# Fitting a helical minibinder to a surface of rings and charges

A surface that mixes aromatic rings, hydroxyls and charged side chains poses a chemical problem: a binder must cover the nonpolar parts while supplying partners for any polar groups it takes away from water. Here that surface belongs to a pyridoxamine 5'-phosphate oxidase family protein from Eubacteriales, and the binder is an 84-residue minibinder. Every structure and outcome below is computed, and none comes from measurement.

Target sequence: MYLLLNTSYKDNMELNYNVAMEEIFNQLGSKKIMVLATSFEDRVTARNMSCIMMNQKVYFQTDRNFLKSLQMIENPNVALCVDNIQMEGVAKIIGNADDAPEFCELYKKSFRASYDAYTHLINQIIIEVEPTFITLWKYADGHMPFRDFVDCKQNKAYREMYDISK

Starting binder: MLSDEALEEFFDLQQEILDMEEDEEGLEKFAQEAASIVKEVVKLDDKEKIKEFFKGFAELIRERLGEAAEAEAKRRLNRILKSM

Backbone model:
Amino acid sequence: MYLLLNTSYKDNMELNYNVAMEEIFNQLGSKKIMVLATSFEDRVTARNMSCIMMNQKVYFQTDRNFLKSLQMIENPNVALCVDNIQMEGVAKIIGNADDAPEFCELYKKSFRASYDAYTHLINQIIIEVEPTFITLWKYADGHMPFRDFVDCKQNKAYREMYDISK
Amino acid sequence: MLSDEALEEFFDLQQEILDMEEDEEGLEKFAQEAASIVKEVVKLDDKEKIKEFFKGFAELIRERLGEAAEAEAKRRLNRILKSM
């Protein structure tokens, strides 16, 4: 009789935070092109960024005088998006190439052409994004949607089944 | 010299092209030529010389990535030139 109830049971299942974070950063790998969204006041802009992942944070370079940089200086809250990953985070400037040798080593290995073209320019800065909240869209058996949420501020992770009957 | 907004548009375009393609022998040579163009464009204060470099850059894109990529690049490069 219970097997005849064909309803999506919606229950937020607690997940292991460290396992969820490891899954996300294993999917991202060491390098990834991600869309970065930045904002200040009512203006939102977005563009592709060449990202390096280290220590469960995201890193990229840009020019300190660019709009995206000015927006992040005024409002460090950013979003990064790729595939089924939606990430909110806090951006901060960690210095230039001389201040970030580990970043430069990985960036040169991962994005050699952009490293050669941009990294040594006098206005280039390295930005670190620390994740604060991450959403993954997933499908059970290829068609049943659900979401994993990772709250990095509280070190909590949970799964919510998406109820299409609502 | 290009304004910061124009340089940002140009850098975004070039990074999208350089970093989205897999590394191949021809692409490595293309990337080195494109990097040289960036360094020259950053130093230029002459709109006609900037136009000439942008034309060469668009031709490199066509040769490596085809006409559709060239057309998109030209739209963005022309927008940059008009901002001058």

The binder initially meets the target through its first two helices. Each mutant is built on, and compared with, the best design so far, called the incumbent.

## 1. E8W+F11G+E16I

E8W+F11G+E16I is predicted to make the binder bind much worse. In helix 1 of the starting design, E8 forms a salt bridge with target K68 and hydrogen bonds to the backbone of target L67 and K68. Binder F11 rests against target F66, Y118 and L121, while binder E16 only grazes target N48. The mutant has no reliable placement, plausibly because tryptophan lacks the carboxylate and glycine removes the ring.

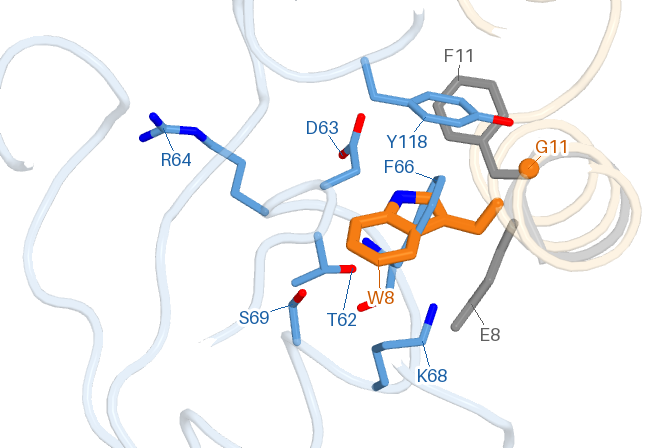
E8W and F11G near target F66, K68 and Y118, with old side chains gray, new ones orange and target residues blue. Dashes in these pictures mark polar contacts in a single prediction; the description keeps to bonds found in a majority of the models.

## 2. E8L+F11N+Q14H

For E8L+F11N+Q14H, the computed call is far worse, again without a dependable binding position. Leucine cannot reproduce the polar bonds of binder E8, and asparagine offers less surface than F11. Histidine also replaces binder Q14, which hydrogen bonds to target Y118. Any of these could contribute.

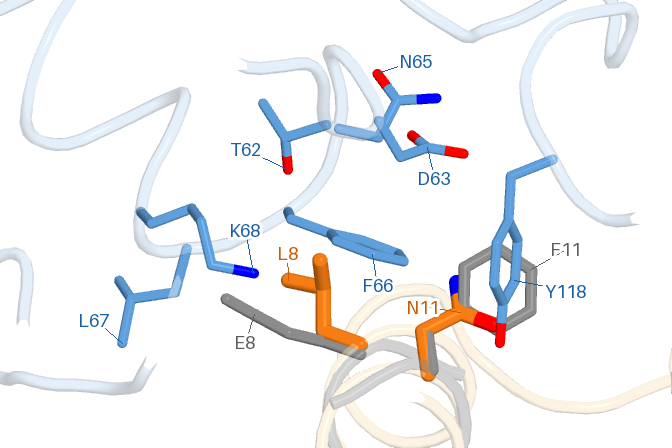
E8L and F11N beside target F66, L67, K68 and Y118.

## 3. F10M+Q14R+A35S

Following F10M+Q14R+A35S, predicted affinity decreases sharply. Binder F10 has no lasting target contact, but Q14 engages target Y118, and A35, in helix 2, lies against target A117. Arginine may be too long for the space beside the tyrosine, though with no trustworthy complex to inspect, the cause stays open.

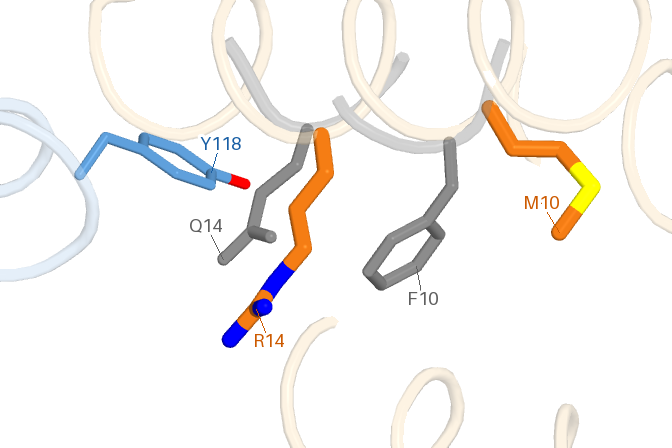
Q14R and F10M with target Y118.

## 4. F11E+A35D+S36R+K39L

F11E+A35D+S36R+K39L leaves modelled affinity greatly diminished, and the binder's position is unresolved. Carboxylates replace binder F11 and A35, which face the target's aromatic patch and its A117 respectively. Shielding unpaired charges from water is costly and may explain the result. Binder S36 and K39 had little contact to lose.

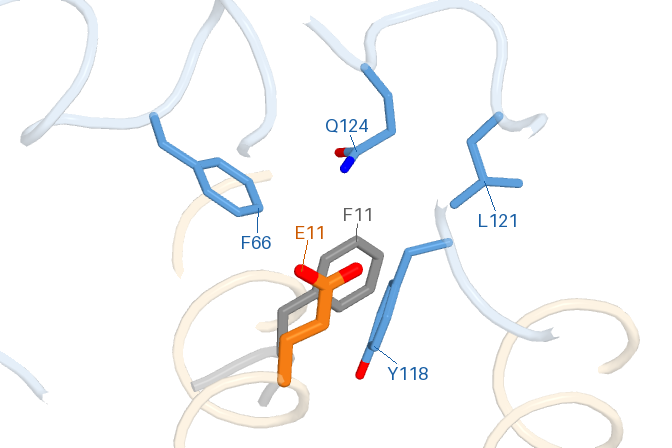
F11E among target F66, Y118, L121 and Q124.

## 5. E8A+D19E+A31L

E8A+D19E+A31L is expected to make binding much weaker. Besides losing the E8 carboxylate, the binder lengthens D19, which hydrogen bonds to target S50 and S114 and lies against target F111. Even with the charge preserved, an extra methylene can misplace such bonds. Leucine might also crowd target A113, which binder A31 touches. No convincing complex emerges to test these ideas.

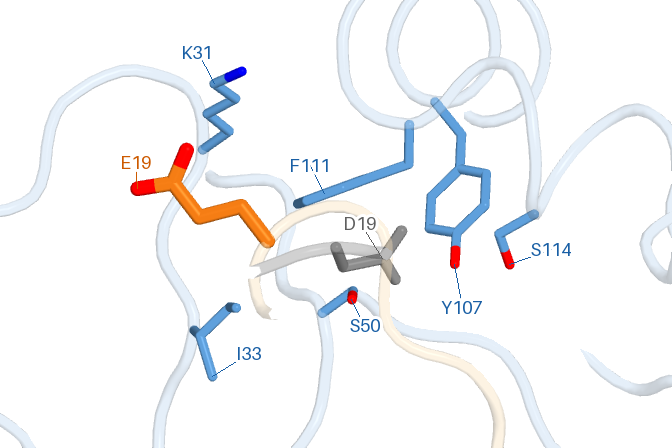
D19E near target S50, F111 and S114.

## 6. E8M+Q15R+D19N

The prediction for E8M+Q15R+D19N is far worse, with no settled binding mode. The binder's acids facing target K68 and the target serines both become neutral, and arginine replaces the loosely engaged binder Q15. Asparagine keeps aspartate's shape but swaps an accepting oxygen for a donor, which may suit those hydroxyls less.

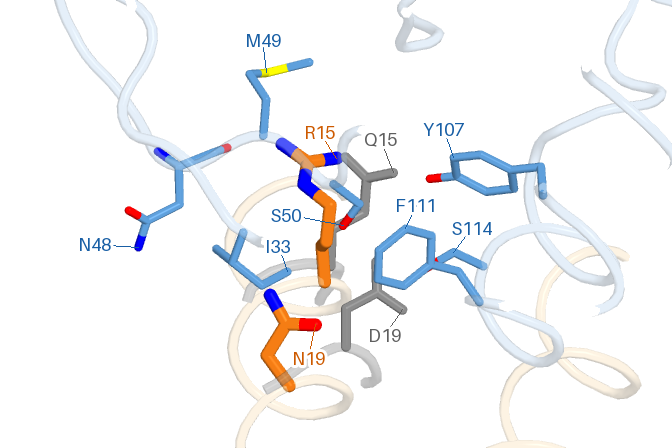
D19N and Q15R near target N48, S50, F111 and S114.

## 7. E8R+F11Q+K39R

Computed affinity drops steeply with E8R+F11Q+K39R, and the binder cannot be placed reliably. Position 8 now brings a positive charge toward target K68, so repulsion is a reasonable suspect. The loss of the binder's F11 ring and the conservative change at its peripheral K39 cannot be judged separately.

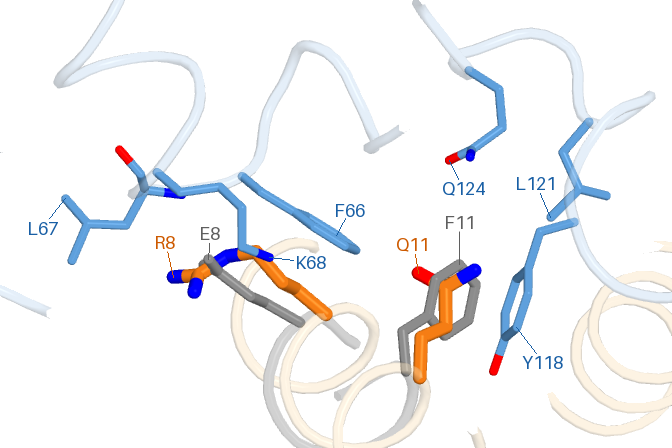
E8R and F11Q beside target F66, K68 and Y118.

## 8. F11W+Q15S+M20L

With F11W+Q15S+M20L, predicted affinity improves over the incumbent. Binder W11 keeps target F66 and Y118, gives up L121, and extends to Q61, T62 and D63. Binder S15 hydrogen bonds to target S50, and binder L20 settles against target I33, where their predecessors made only glancing contact. Elsewhere, binder E28 pairs with target R112. The benefit may be shared among these contacts, and all three mutations are carried forward.

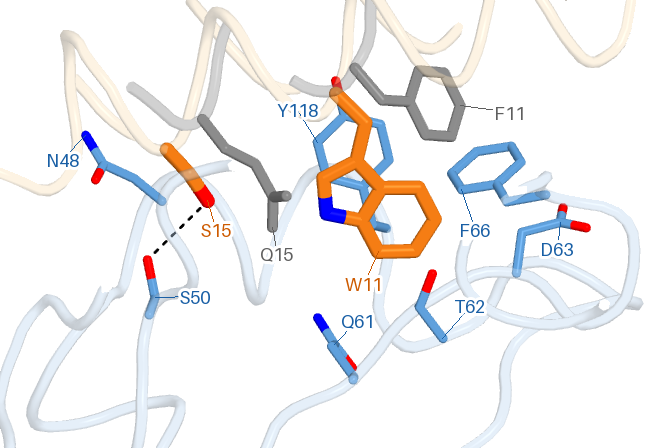
F11W and Q15S with target S50, Q61, D63, F66 and Y118.

## 9. D4N+W11Q+Q14S

D4N+W11Q+Q14S makes the binder bind better in the model. Binder D4 sat near the like-charged target D63, whereas neutral N4 lies against target N65, probably easing repulsion. Binder Q11 still touches target F66 and Y118, and the smaller binder S14 hydrogen bonds to that tyrosine. The binder shifts, bringing L18 onto target A113 and loosening the contacts of its S15 and L20.

This becomes the incumbent. Position 11 evidently need not be aromatic in this setting, which adds to the suspicion on E8R in mutant 7.

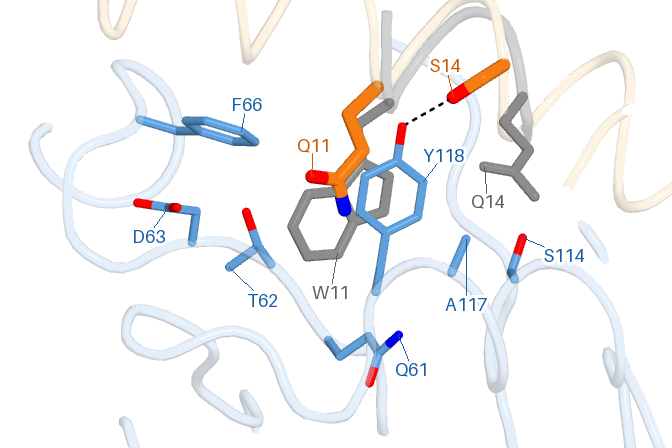
W11Q and Q14S with target F66, S114, A117 and Y118.

## 10. F10L+A35L+K39N+V42L

For F10L+A35L+K39N+V42L, the predicted call is about the same. Binder L35 gains contact with target D116 and A117, while shortening binder K39 largely surrenders contact with that same pair. The binder's leucines at 10 and 42 remain at the margins. Gains and losses may simply cancel, and the incumbent stays.

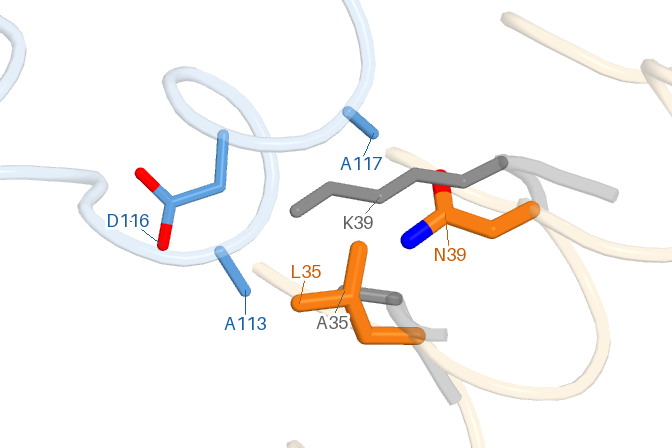
A35L and K39N beside target A113, D116 and A117.

## 11. Q11H+D12S+D19G

After Q11H+D12S+D19G, expected affinity decreases greatly and no credible complex remains. Serine cannot maintain the salt bridge from binder D12 to target K68. Glycine removes the side chain that binder D19 offers to target S50 and S114, and may loosen the helix. These losses obscure any effect of histidine beside the target's rings.

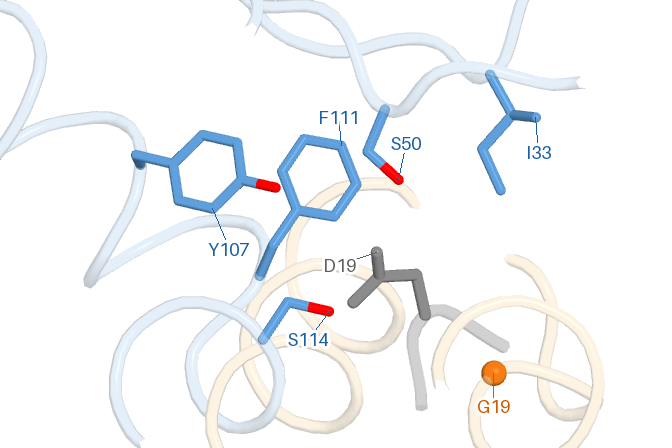
D19G near target S50, F111 and S114.

## 12. E8R+F10E+V38A

E8R+F10E+V38A leaves predicted affinity far below the incumbent's, with the binder's placement uncertain. Arginine again replaces the acid facing target K68, and alanine trims binder V38, which covers target A117 and Y118. Binder F10 hardly reaches the target, although making it charged could disturb the binder's own fold.

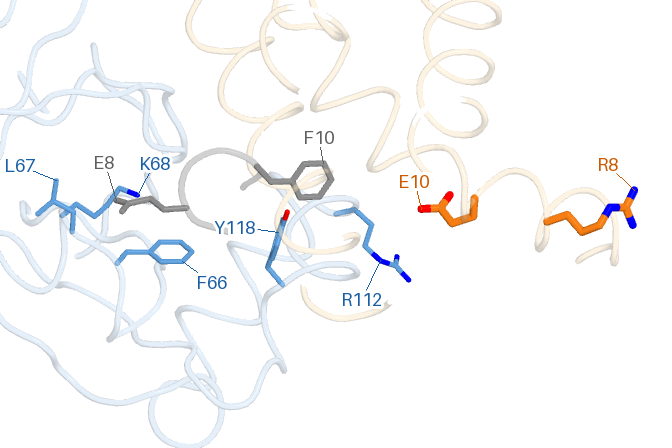
E8R and F10E with target F66, L67, K68 and Y118.

## 13. A35S+V38F+V42R

A35S+V38F+V42R is predicted to make the binder bind better. Binder S35 hydrogen bonds to the backbone of target A117, which alanine's methyl cannot do. Binder F38 reaches target F66, Y118 and L121, so helix 2 now supplies a ring to the patch that F11 originally covered. Binder R42 only brushes target N123.

Elsewhere, binder E5 pairs with target R43 and binder Q11 hydrogen bonds to target Q124, while binder L7 and K39 lose contacts. All three mutations are kept. A35S also appeared in mutant 3, so its companions or its setting probably mattered there.

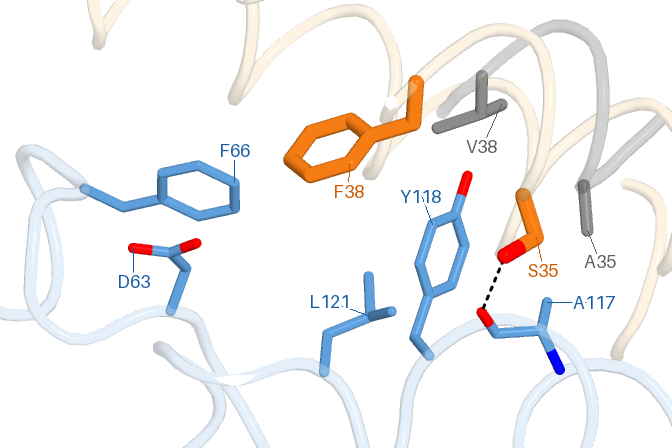
V38F and A35S with target F66, A117, Y118 and L121.

## 14. A31S+A34L+S35R

The modelled call on A31S+A34L+S35R is far worse. Binder S31 trades contact with target A113 for a hydrogen bond to target D116, and binder L34 moves against A113. Binder R35 also turns to D116, forming a salt bridge in place of the serine's bond to target A117. Binder E5, meanwhile, loses target R43 and L67. The new bonds may not repay these losses, but the contacts do not fully explain so large a drop.

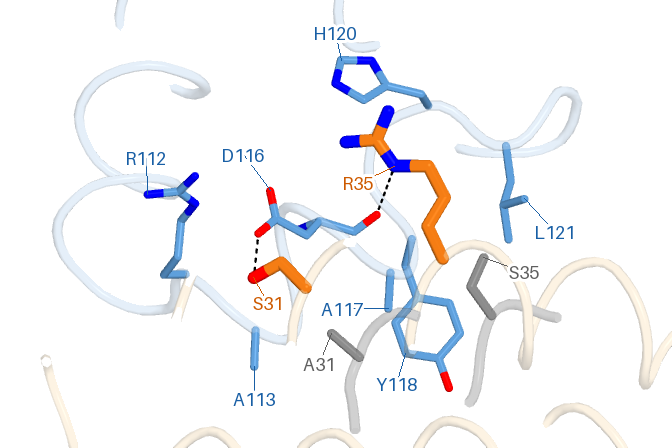
S35R and A31S beside target A113, D116 and A117.

## 15. N4I+E5D+D19Y

Predicted affinity falls a long way with N4I+E5D+D19Y. Binder I4 keeps target N65 and adds F66, but the shorter binder D5 no longer holds target R43 or L67. Binder Y19 merely skims target S50 and S114, where aspartate made hydrogen bonds. Polar contacts at both ends of helix 1 seem sensitive to side-chain length and shape.

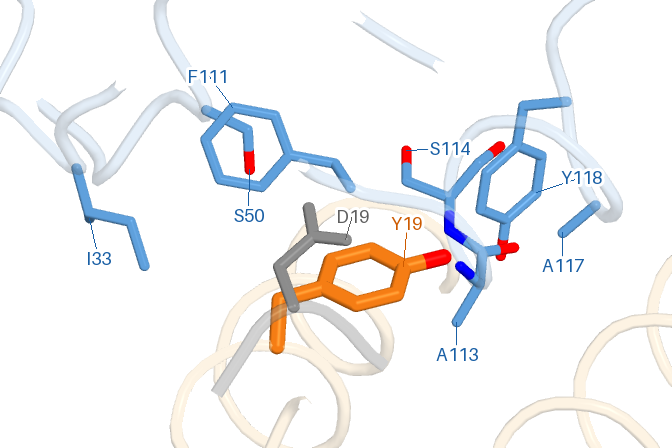
D19Y near target I33, S50, F111 and S114.

## 16. Q11E+L18F+L20A+S35F

Under Q11E+L18F+L20A+S35F, computed affinity is diminished. Binder E11 stays against target F66 and Y118 but loses the hydrogen bond to Q124, perhaps because it lacks glutamine's donor group. Binder F18 retains target A113 but not S114, and binder A20 no longer reaches target I33. Binder F35 touches target D116 and A117 without serine's backbone bond, and binder E5 again loses its partners. The added rings apparently do not compensate.

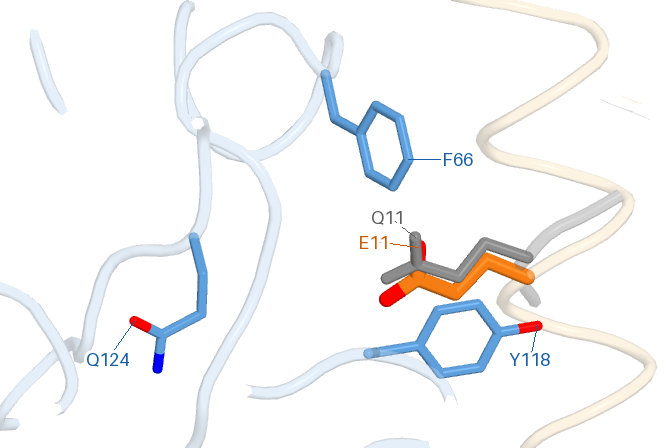
Q11E with target F66, Y118 and Q124.

## 17. F10Y+L18F+D19S+A34M

F10Y+L18F+D19S+A34M makes the binder bind much worse, by prediction. Binder S19 touches target I33 but loses aspartate's bonds to target S50 and S114. Binder F18 again keeps only target A113, and binder Y10 and M34 contribute little or no contact. The binder shifts, and its E5 releases target R43. Losing D19 is a plausible cause, though it is not isolated.

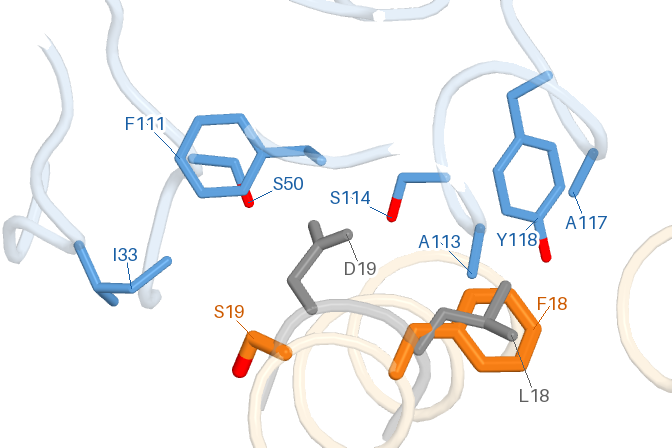
D19S and L18F near target I33, S50, A113 and S114.

## 18. L27I+E28K+A68E+A69V

For L27I+E28K+A68E+A69V, the computed call is better. In helix 2, binder I27 adds target R112 to the A113 contact that leucine made. Binder K28 makes no steady target contact, nor do E68 and V69 in helix 4, so any effect of theirs is presumably indirect.

Nearby, binder E24 forms a salt bridge with target R112, and binder A31 reaches target D116. Binder D19 exchanges its bond to target S50 for one to the backbone of S114, while binder N4 and L20 lose contacts. A closer fit around target R112 may explain the gain, and all four mutations are kept.

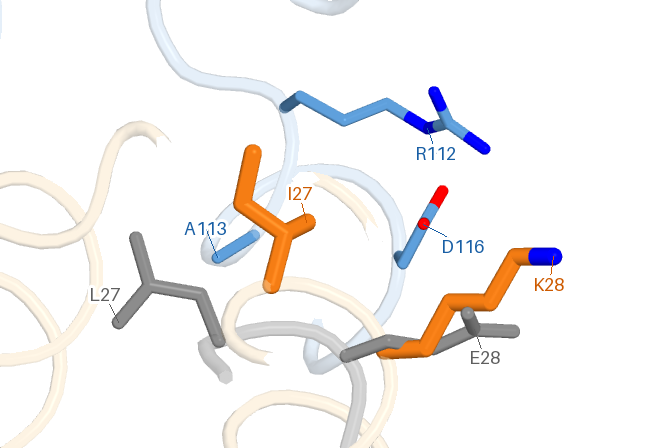
L27I and E28K beside target R112, A113 and D116.

## What this target wants from a binder

Mutant 18 is the best design overall, combining the mutations of mutants 8, 9, 13 and 18. It is predicted to bind far better than the starting binder, with a confidently modelled interface.

Final binder: MLSNEALEEFQDLSSEILDLEEDEEGIKKFAQEASSIFKEVRKLDDKEKIKEFFKGFAELIRERLGEEVEAEAKRRLNRILKSM

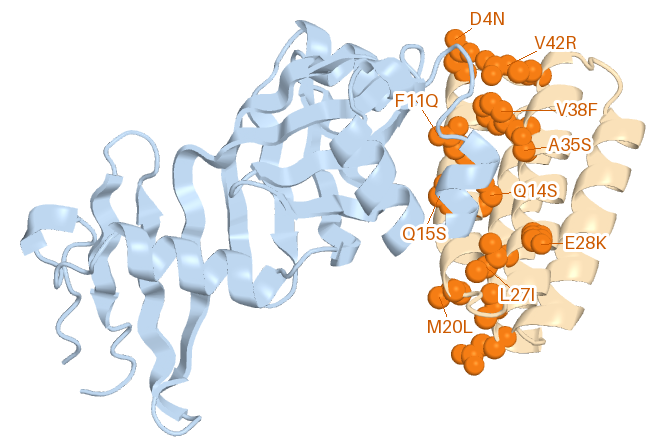
The whole final complex, with the target pale blue, the binder pale orange and side chains that differ from the start as orange spheres.

Because mutations always came in groups, the advice for each position is an inference. Along helix 1, the predictions favor well-placed acids: binder E5 for target R43, binder E8 and D12 for target K68, and binder D19 for target S114. Every mutant that replaces E8 or D19 fares far worse, even when the substitution looks conservative.

At the target's F66, Y118 and L121 patch, the predictions favor aromatic cover, ultimately supplied by binder F38. Beside it, neutral polar side chains suit the binder: Q11 bonds to target Q124, and S14 to target Y118. The target helix from R112 to A117 is met by the binder's aliphatic L18, I27 and A31, with a small hydroxyl at binder 35 for the backbone of target A117. At the edges, binder E24 pairs with target R112, and binder R42 ends up paired with target D63.

The predictions argue against a positive charge facing target K68, an acid at binder 4 near target D63, and trading established hydrogen bonds for extra bulk.